Q: The target is the bacterial RNA polymerase delta factor: MKYLLFINFNSGLMHNRGYKTLRDVIESIKQLIDDEGLNVKKEKLLNICELKKHLNSQDDYFGQLSNGTWFHIQPQDVFKVIK

The starting binder is a nanobody: QVQLQESGGGLVQAGGSLRLSCKASGITGIINVVTWYRQAPGKERELVALILDSGNTQTVDSVKGRFTISRDNVQNTVYLEMNNLKPEDTAVYYCNAADYEERKSYWGQGTQVTVSS

The predicted pose of the binder on its target:
């Protein structure tokens, strides 16, 4: 799996899951938004190009939905290249 | 700036135990989750266990019942207690601390665990 997606709910529950592609991560976040009763069009999600640009700097991405739920994308194949 | 220091790794025979520590310094906010990862030679880094600021924990199935994650808030230290160690547990173990409000996570340098048969 190339990506971990962490979801931290306001209830204090946390889910995590591995994905092979960033597209699958985005679709999972869209499903989360829908399951939470939120509107995907009103949430400020980065598109795949913007997310890929952010993650290529080897930084994790953190986003927060309008209901306070956090999501966190961690690339797993981007281990620190010390060069 | 938050800094993490892993310790407690070493060489141990199969069936043995180790306790890893992840000590945090420079904390200025809330650390929402601390996660232990491991990476064996030639393999991808994998999640092992995590602990939330609430105290709730999760462990992956492959180590469930053998590894326990815990936290000492006075010492700002997260522990990974590893029991009944197996050669396949051989890896460099890393801790990661995520601060959601700062939108940052921090890595330790890693500690080597080697389990001989």
């Amino acid at each position: 799996m190339k990506y971990l997606l962490f979801i931290n709910f306001n209830s204090g529950l946390m889910h995590n899951r591995g994905y092979k592609t960033l597209r699958d991560v985005i679709e999972s976040i869209k499903q989360l938004i829908d399951d939470e009763g939120l509107n995907v069009k009103k949430e400020k999600l980065l598109n795949i190009c913007e997310l890929k640009k952010h993650l290529n700097s080897q930084d994790d991405y953190f986003g927060q939905l309008s209901n306070g739920t956090w999501f966190h994308i961690q690339p797993q194949d981007v281990f620190k290249v010390i060069k | 700036q938050v800094q993490l220091q892993e310790s407690g790794g070493g060489l141990v025979q199969a069936g043995g135990s180790l306790r890893l520590s992840c000590k945090a310094s420079g904390i200025t906010g809330i650390i929402n989750v601390v996660t232990w990862y491991r990476q064996a030679p030639g393999k991808e880094r994998e999640l092992v266990a995590l602990i939330l600021d609430s105290g709730n924990t999760q462990t992956v199935d492959s180590v469930k019942g053998r590894f326990t994650i815990s936290r000492d808030n006075v010492q700002n230290t997260v522990y990974l207690e590893m029991n009944n160690l197996k050669p396949e547990d051989t890896a460099v173990y890393y801790c990661n601390a995520a601060d959601y409000e700062e939108r940052k996570s921090y890595w330790g340098q890693g500690t080597q665990v080697t389990v001989s048969s």

How does it sit?

A: Numbered sequentially, without an antibody scheme, its CDR3 residues Y100 and R103 lie against target F62 and W70. V33 in CDR1 and L50 and L52 in CDR2 gather around target M14, while framework residues cover target L4, F6, Q74 and F79. All structures and outcomes here are computed, with no experimental backing.

Q: Binder L52 touches target M14, and Y100 touches target N8, F62 and W70. Are the mutations L52D and Y100F together expected to enhance or reduce affinity?

A: They are expected to enhance it, so this candidate becomes the incumbent, the design that subsequent mutations build on. Both positions keep their partners, though binder V33 leaves target M14. The tyrosine hydroxyl seems dispensable, but the contacts don't explain the gain.

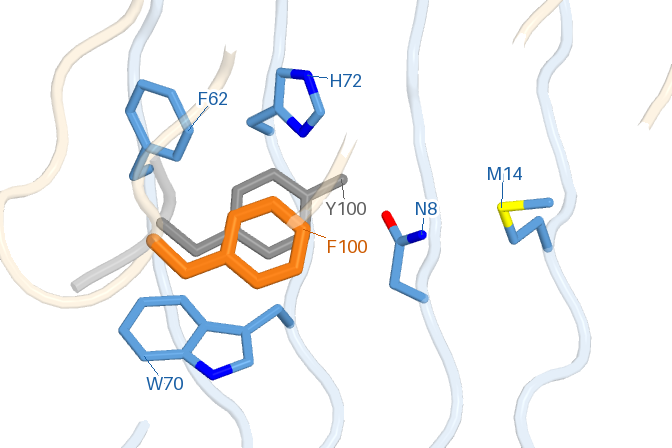
Y100F near target N8, F62 and W70, with the old side chain gray, the new one orange and target residues blue. The close-ups each come from a single predicted structure, whose polar contacts are dashed; the text goes by what most predictions agree on, which may be fewer bonds.

Q: In CDR3, E101 grazes target W70. R103 forms a salt bridge with target E43, hydrogen-bonds to the target F62 backbone and rests on F62 and W70. How does E101I with R103V change affinity?

A: It probably lowers it sharply. No reliable binding arrangement emerges, plausibly because valine lacks arginine's reach and charge, though E101I may contribute.

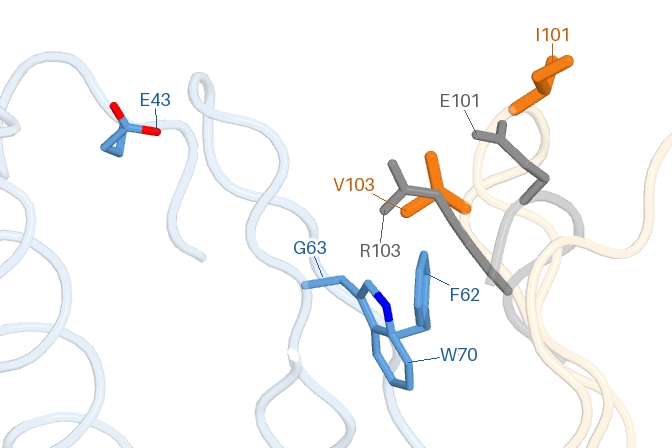
R103V and E101I near target E43, F62 and W70.

Q: Binder L50 leans on target M14. Does L50D, again with R103V, damage the interface?

A: Yes, binding likely suffers badly, and the binder cannot be placed with confidence. Burying a charge beside methionine could compound the loss of arginine's contacts.

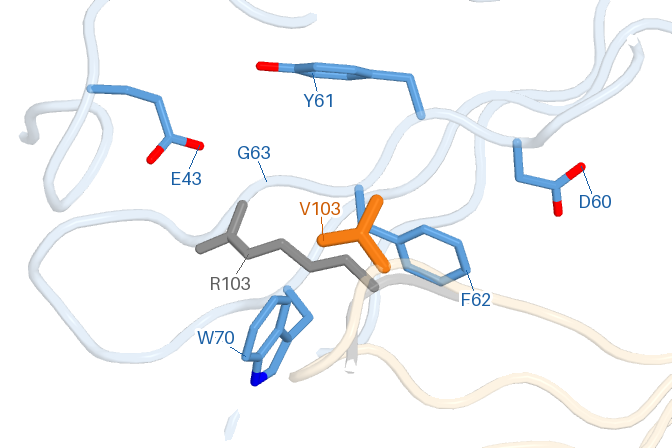
R103V overlaid on the incumbent's pose, near target E43, F62 and W70.

Q: Binder F100 and R103 share target F62 and W70. Does F100E with R103T improve binding, or is it a liability?

A: It's a major predicted liability, leaving no dependable pose. A carboxylate and a short polar side chain presumably cover those aromatic rings poorly.

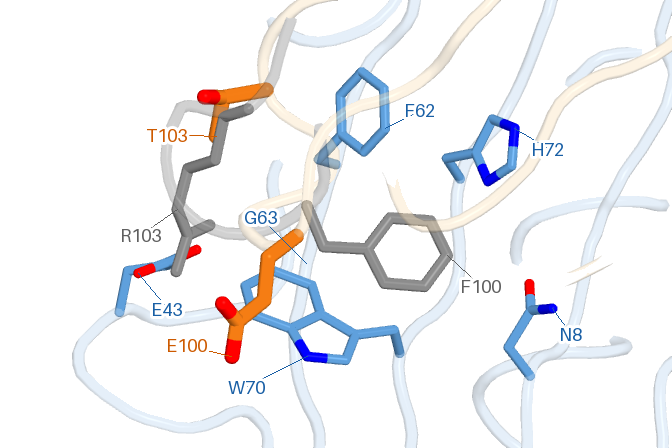
R103T and F100E overlaid on the incumbent's pose, near target E43, F62 and W70.

Q: S105 in CDR3 hydrogen-bonds to target D60. Should S105R enhance or reduce affinity?

A: It is expected to reduce it greatly, with no settled placement. Arginine might seem a natural partner for aspartate, but this spot may have room only for a small side chain.

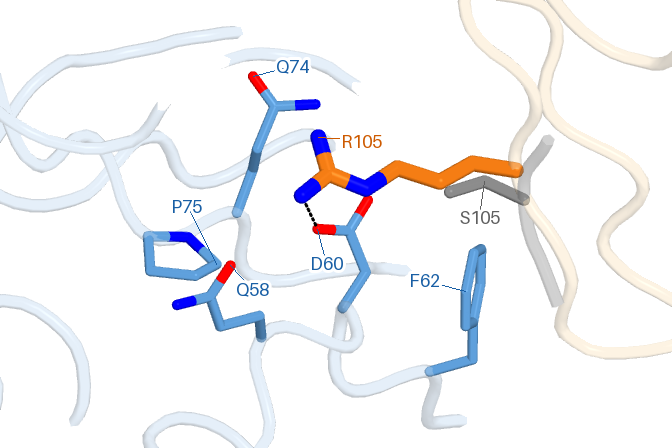
S105R near target D60, F62 and Q74.

Q: Back at the pair covering target F62 and W70, how does F100L with R103I change affinity?

A: It probably falls steeply, and the docking becomes uncertain. Hydrophobicity alone apparently cannot replace a flat ring and a long, charged side chain.

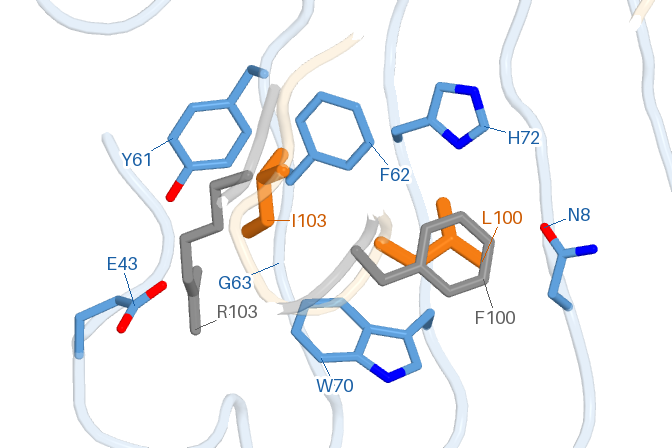
R103I and F100L overlaid on the incumbent's pose, near target E43, F62 and W70.

Q: I30 in CDR1 makes no lasting contact with the target. Does I30S damage the interface?

A: Yes, binding likely suffers greatly. Serine makes no lasting contact either, but the binder shifts: R45 trades its hydrogen bond to the target P75 backbone for one to target Q74, and W107 meets target F79. Isoleucine may support the loop's shape from within.

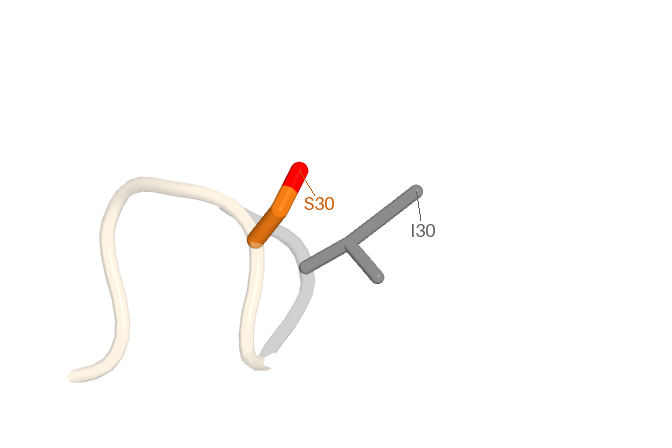
I30S with the incumbent overlaid on the candidate's pose, and no target residue near enough to draw.

Q: Binder V33 brushes target N8, while R103 pairs with target E43. Is V33R with R103D an improvement or a liability?

A: A severe predicted liability, with no convincing pose. Aspartate could repel target E43, and arginine may crowd position 33.

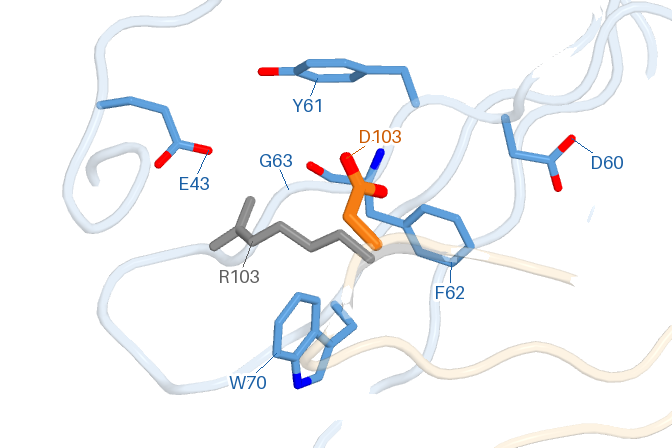
R103D overlaid on the incumbent's pose, near target E43, D60 and F62.

Q: Binder D52 contacts target M14, and E101 skims target W70. Is D52A with E101S expected to enhance or reduce affinity?

A: A large reduction is expected, and no clear arrangement forms. Both mutations shorten a side chain and remove negative charge, but the modest original contacts don't explain such a drop.

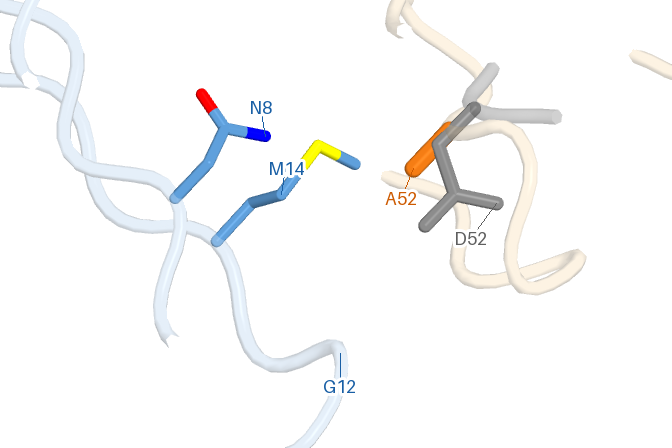
D52A near target N8, G12 and M14.

Q: How does L50F, enlarging a CDR2 contact with target M14, change affinity?

A: It probably lowers it substantially. The ring reaches target N8, M14 and W70, but the binder moves. Y37 switches its hydrogen bond from target Q74 to H72, R45 loses target P75, and D52 loses target M14. The bulk seems to gain contacts by displacing others.

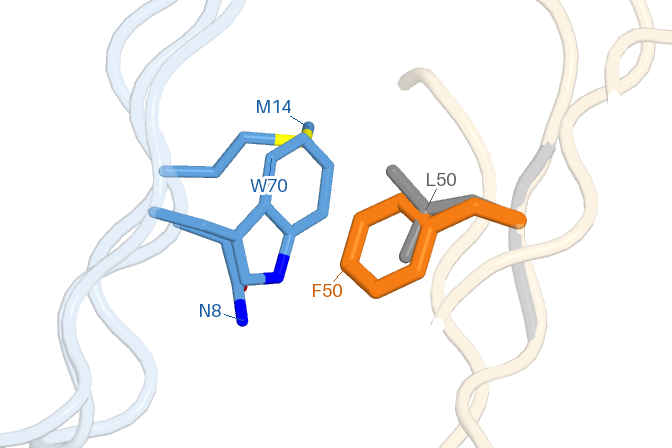
L50F with the incumbent overlaid on the candidate's pose, near target N8, M14 and W70.

Q: Does combining L50I, beside target M14, with F100L, beside target N8, F62 and W70, harm the interface?

A: Yes, binding likely suffers heavily, with no trustworthy placement. Altered branching and a missing ring could each spoil the fit.

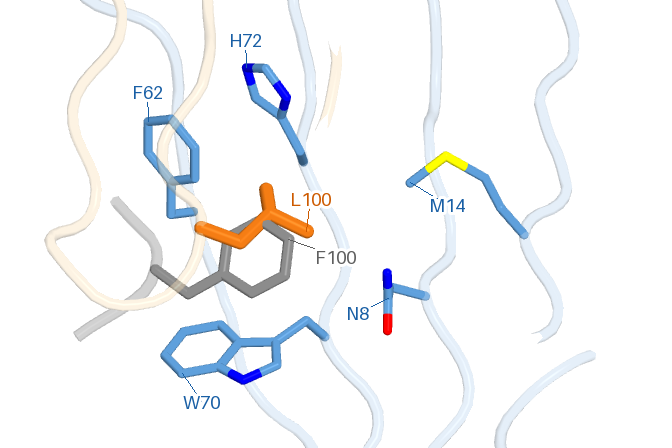
F100L near target N8, F62 and W70.

Q: Binder L50 meets target M14, and S105 bonds to target D60. Does L50V with S105W help, or is it a liability?

A: It's a serious liability in the predictions, which leave the pose unresolved. Valine has less reach, and tryptophan may be too large for serine's place.

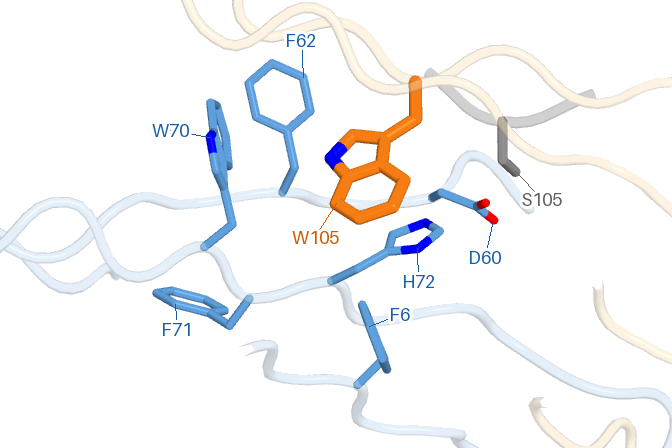
S105W near target D60, F62 and H72.

Q: Binder L50 and D52 both touch target M14. Should L50I with D52E enhance or reduce affinity?

A: A marked reduction is expected. E52 keeps target M14, while I50 contacts target F6 instead. Binder V33 and F100 pick up M14, Q58 stops packing against it, and L47 loses target F6. Even conservative swaps appear to disturb this cluster.

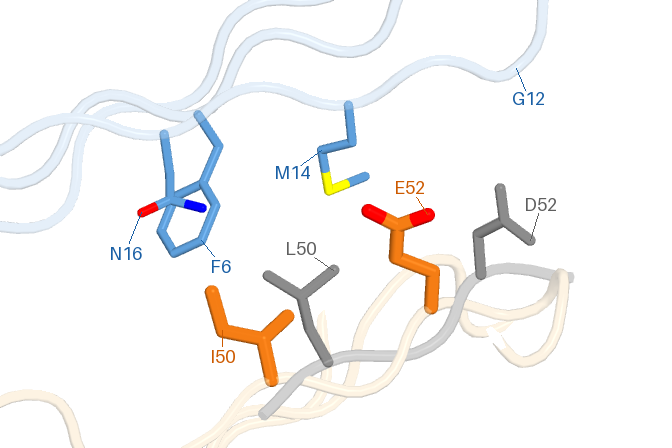
L50I and D52E near target F6 and M14.

Q: Binder D52 rests on target M14, and Q58, also in CDR2, touches it and hydrogen-bonds to its backbone and to target N16. How does D52N with Q58N change affinity?

A: It probably raises it, making this candidate the incumbent. N52 keeps its packing and adds a hydrogen bond to the target G12 backbone, N58 retains both bonds, and L50 gains target F6. An amide can donate a hydrogen bond where a carboxylate cannot, which may help, though either mutation could contribute.

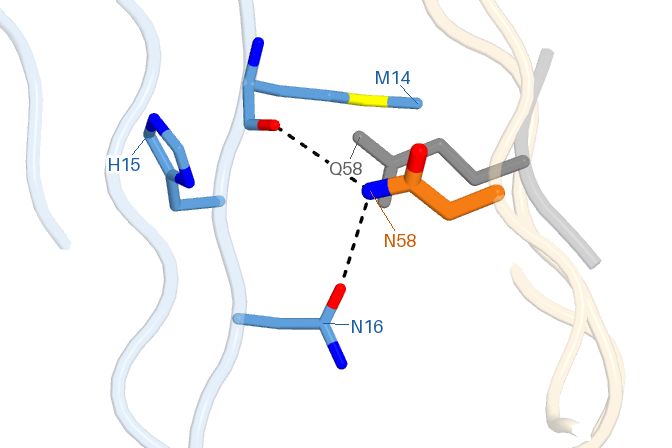
Q58N near target M14, H15 and N16.

Q: Binder L50 now spans target F6 and M14, and F100 still meets target N8, F62 and W70. Does L50F with F100I damage the interface?

A: Yes, binding likely suffers severely, and no credible pose remains. The pair may overfill one site while underfilling the other.

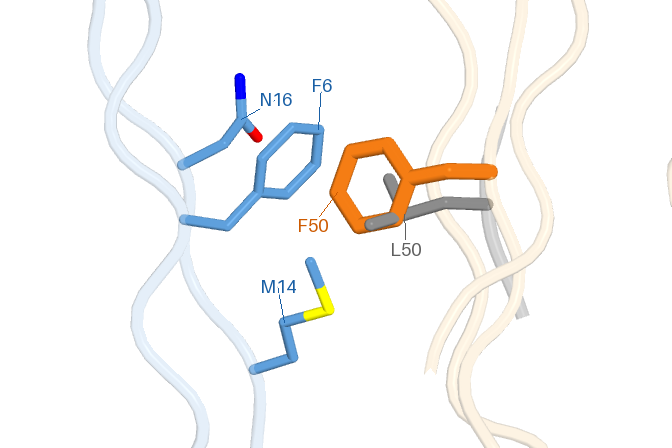
L50F near target F6, M14 and N16.

Q: Binder N52 contacts target G12 and M14. Is N52D alone an improvement or a liability?

A: A large predicted liability. Aspartate still touches target M14 but loses the G12 bond, and binder N58 loses its bond to target N16. This suggests that the donor at position 52 matters.

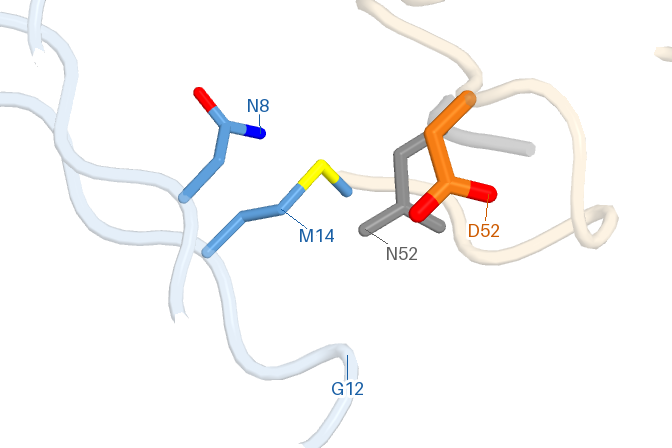
N52D near target N8, G12 and M14.

Q: Is F100I alone, replacing the ring against target N8, F62 and W70, expected to enhance or reduce affinity?

A: It is expected to reduce it considerably. Isoleucine keeps target F62 and W70 but misses N8, and binder R103 loses target W70. The ring probably both fills the site and supports its neighbor.

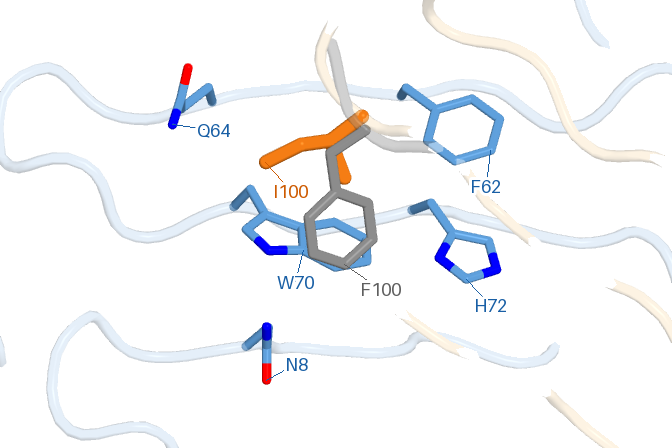
F100I near target N8, F62 and W70.

Q: Binder V33 only just reaches target N8. How does V33L change affinity?

A: It probably raises it, and this candidate becomes the incumbent. Leucine settles against target F6, although binder N58 loses its bond to target N16. The extra hydrophobic reach plausibly outweighs that loss.

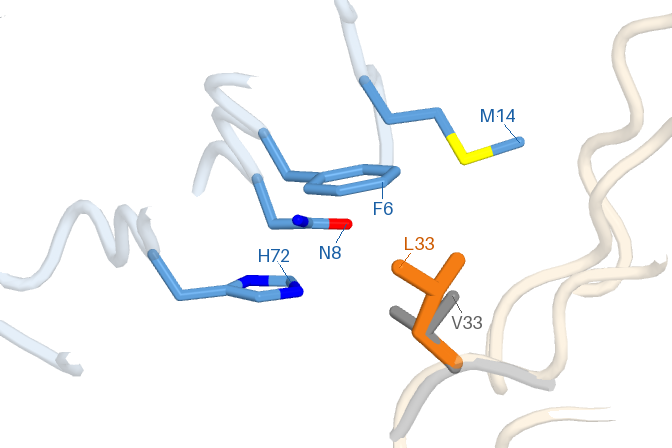
V33L near target F6, N8 and M14.

Q: Which design is best overall?

A: The one carrying V33L, L52N, Q58N and Y100F, which has a confidently modelled interface and is predicted to bind far better than the start: QVQLQESGGGLVQAGGSLRLSCKASGITGIINLVTWYRQAPGKERELVALINDSGNTNTVDSVKGRFTISRDNVQNTVYLEMNNLKPEDTAVYYCNAADFEERKSYWGQGTQVTVSS

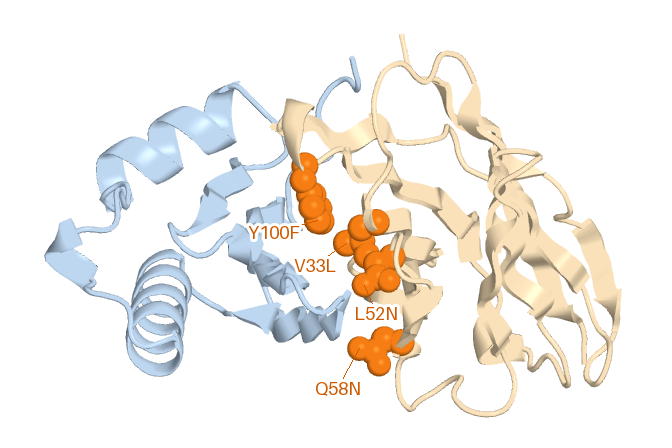
The final complex, with the target pale blue, the binder pale orange and side chains that differ from the start as orange spheres.

Q: What does this target want from a binder?

A: The predictions favor an aromatic ring at binder position 100 and arginine at 103 over target F62 and W70, although R103 is only ever changed alongside another residue. Small, polar S105 suits target D60.

Around target F6 and M14, they favor leucines at binder positions 33 and 50, with asparagine at 52 bonding to the target G12 backbone. The separate value of binder N58 is unresolved. The framework completes the modelled interface, with Y37 and W107 on target Q74, E44 on target M1, and R45 on target P75, Q76 and F79.

They argue against bulk at binder position 105, a ring at 50, an aliphatic residue at 100 and a return to aspartate at 52. They also favor keeping I30, even though it has no steady partner on the target.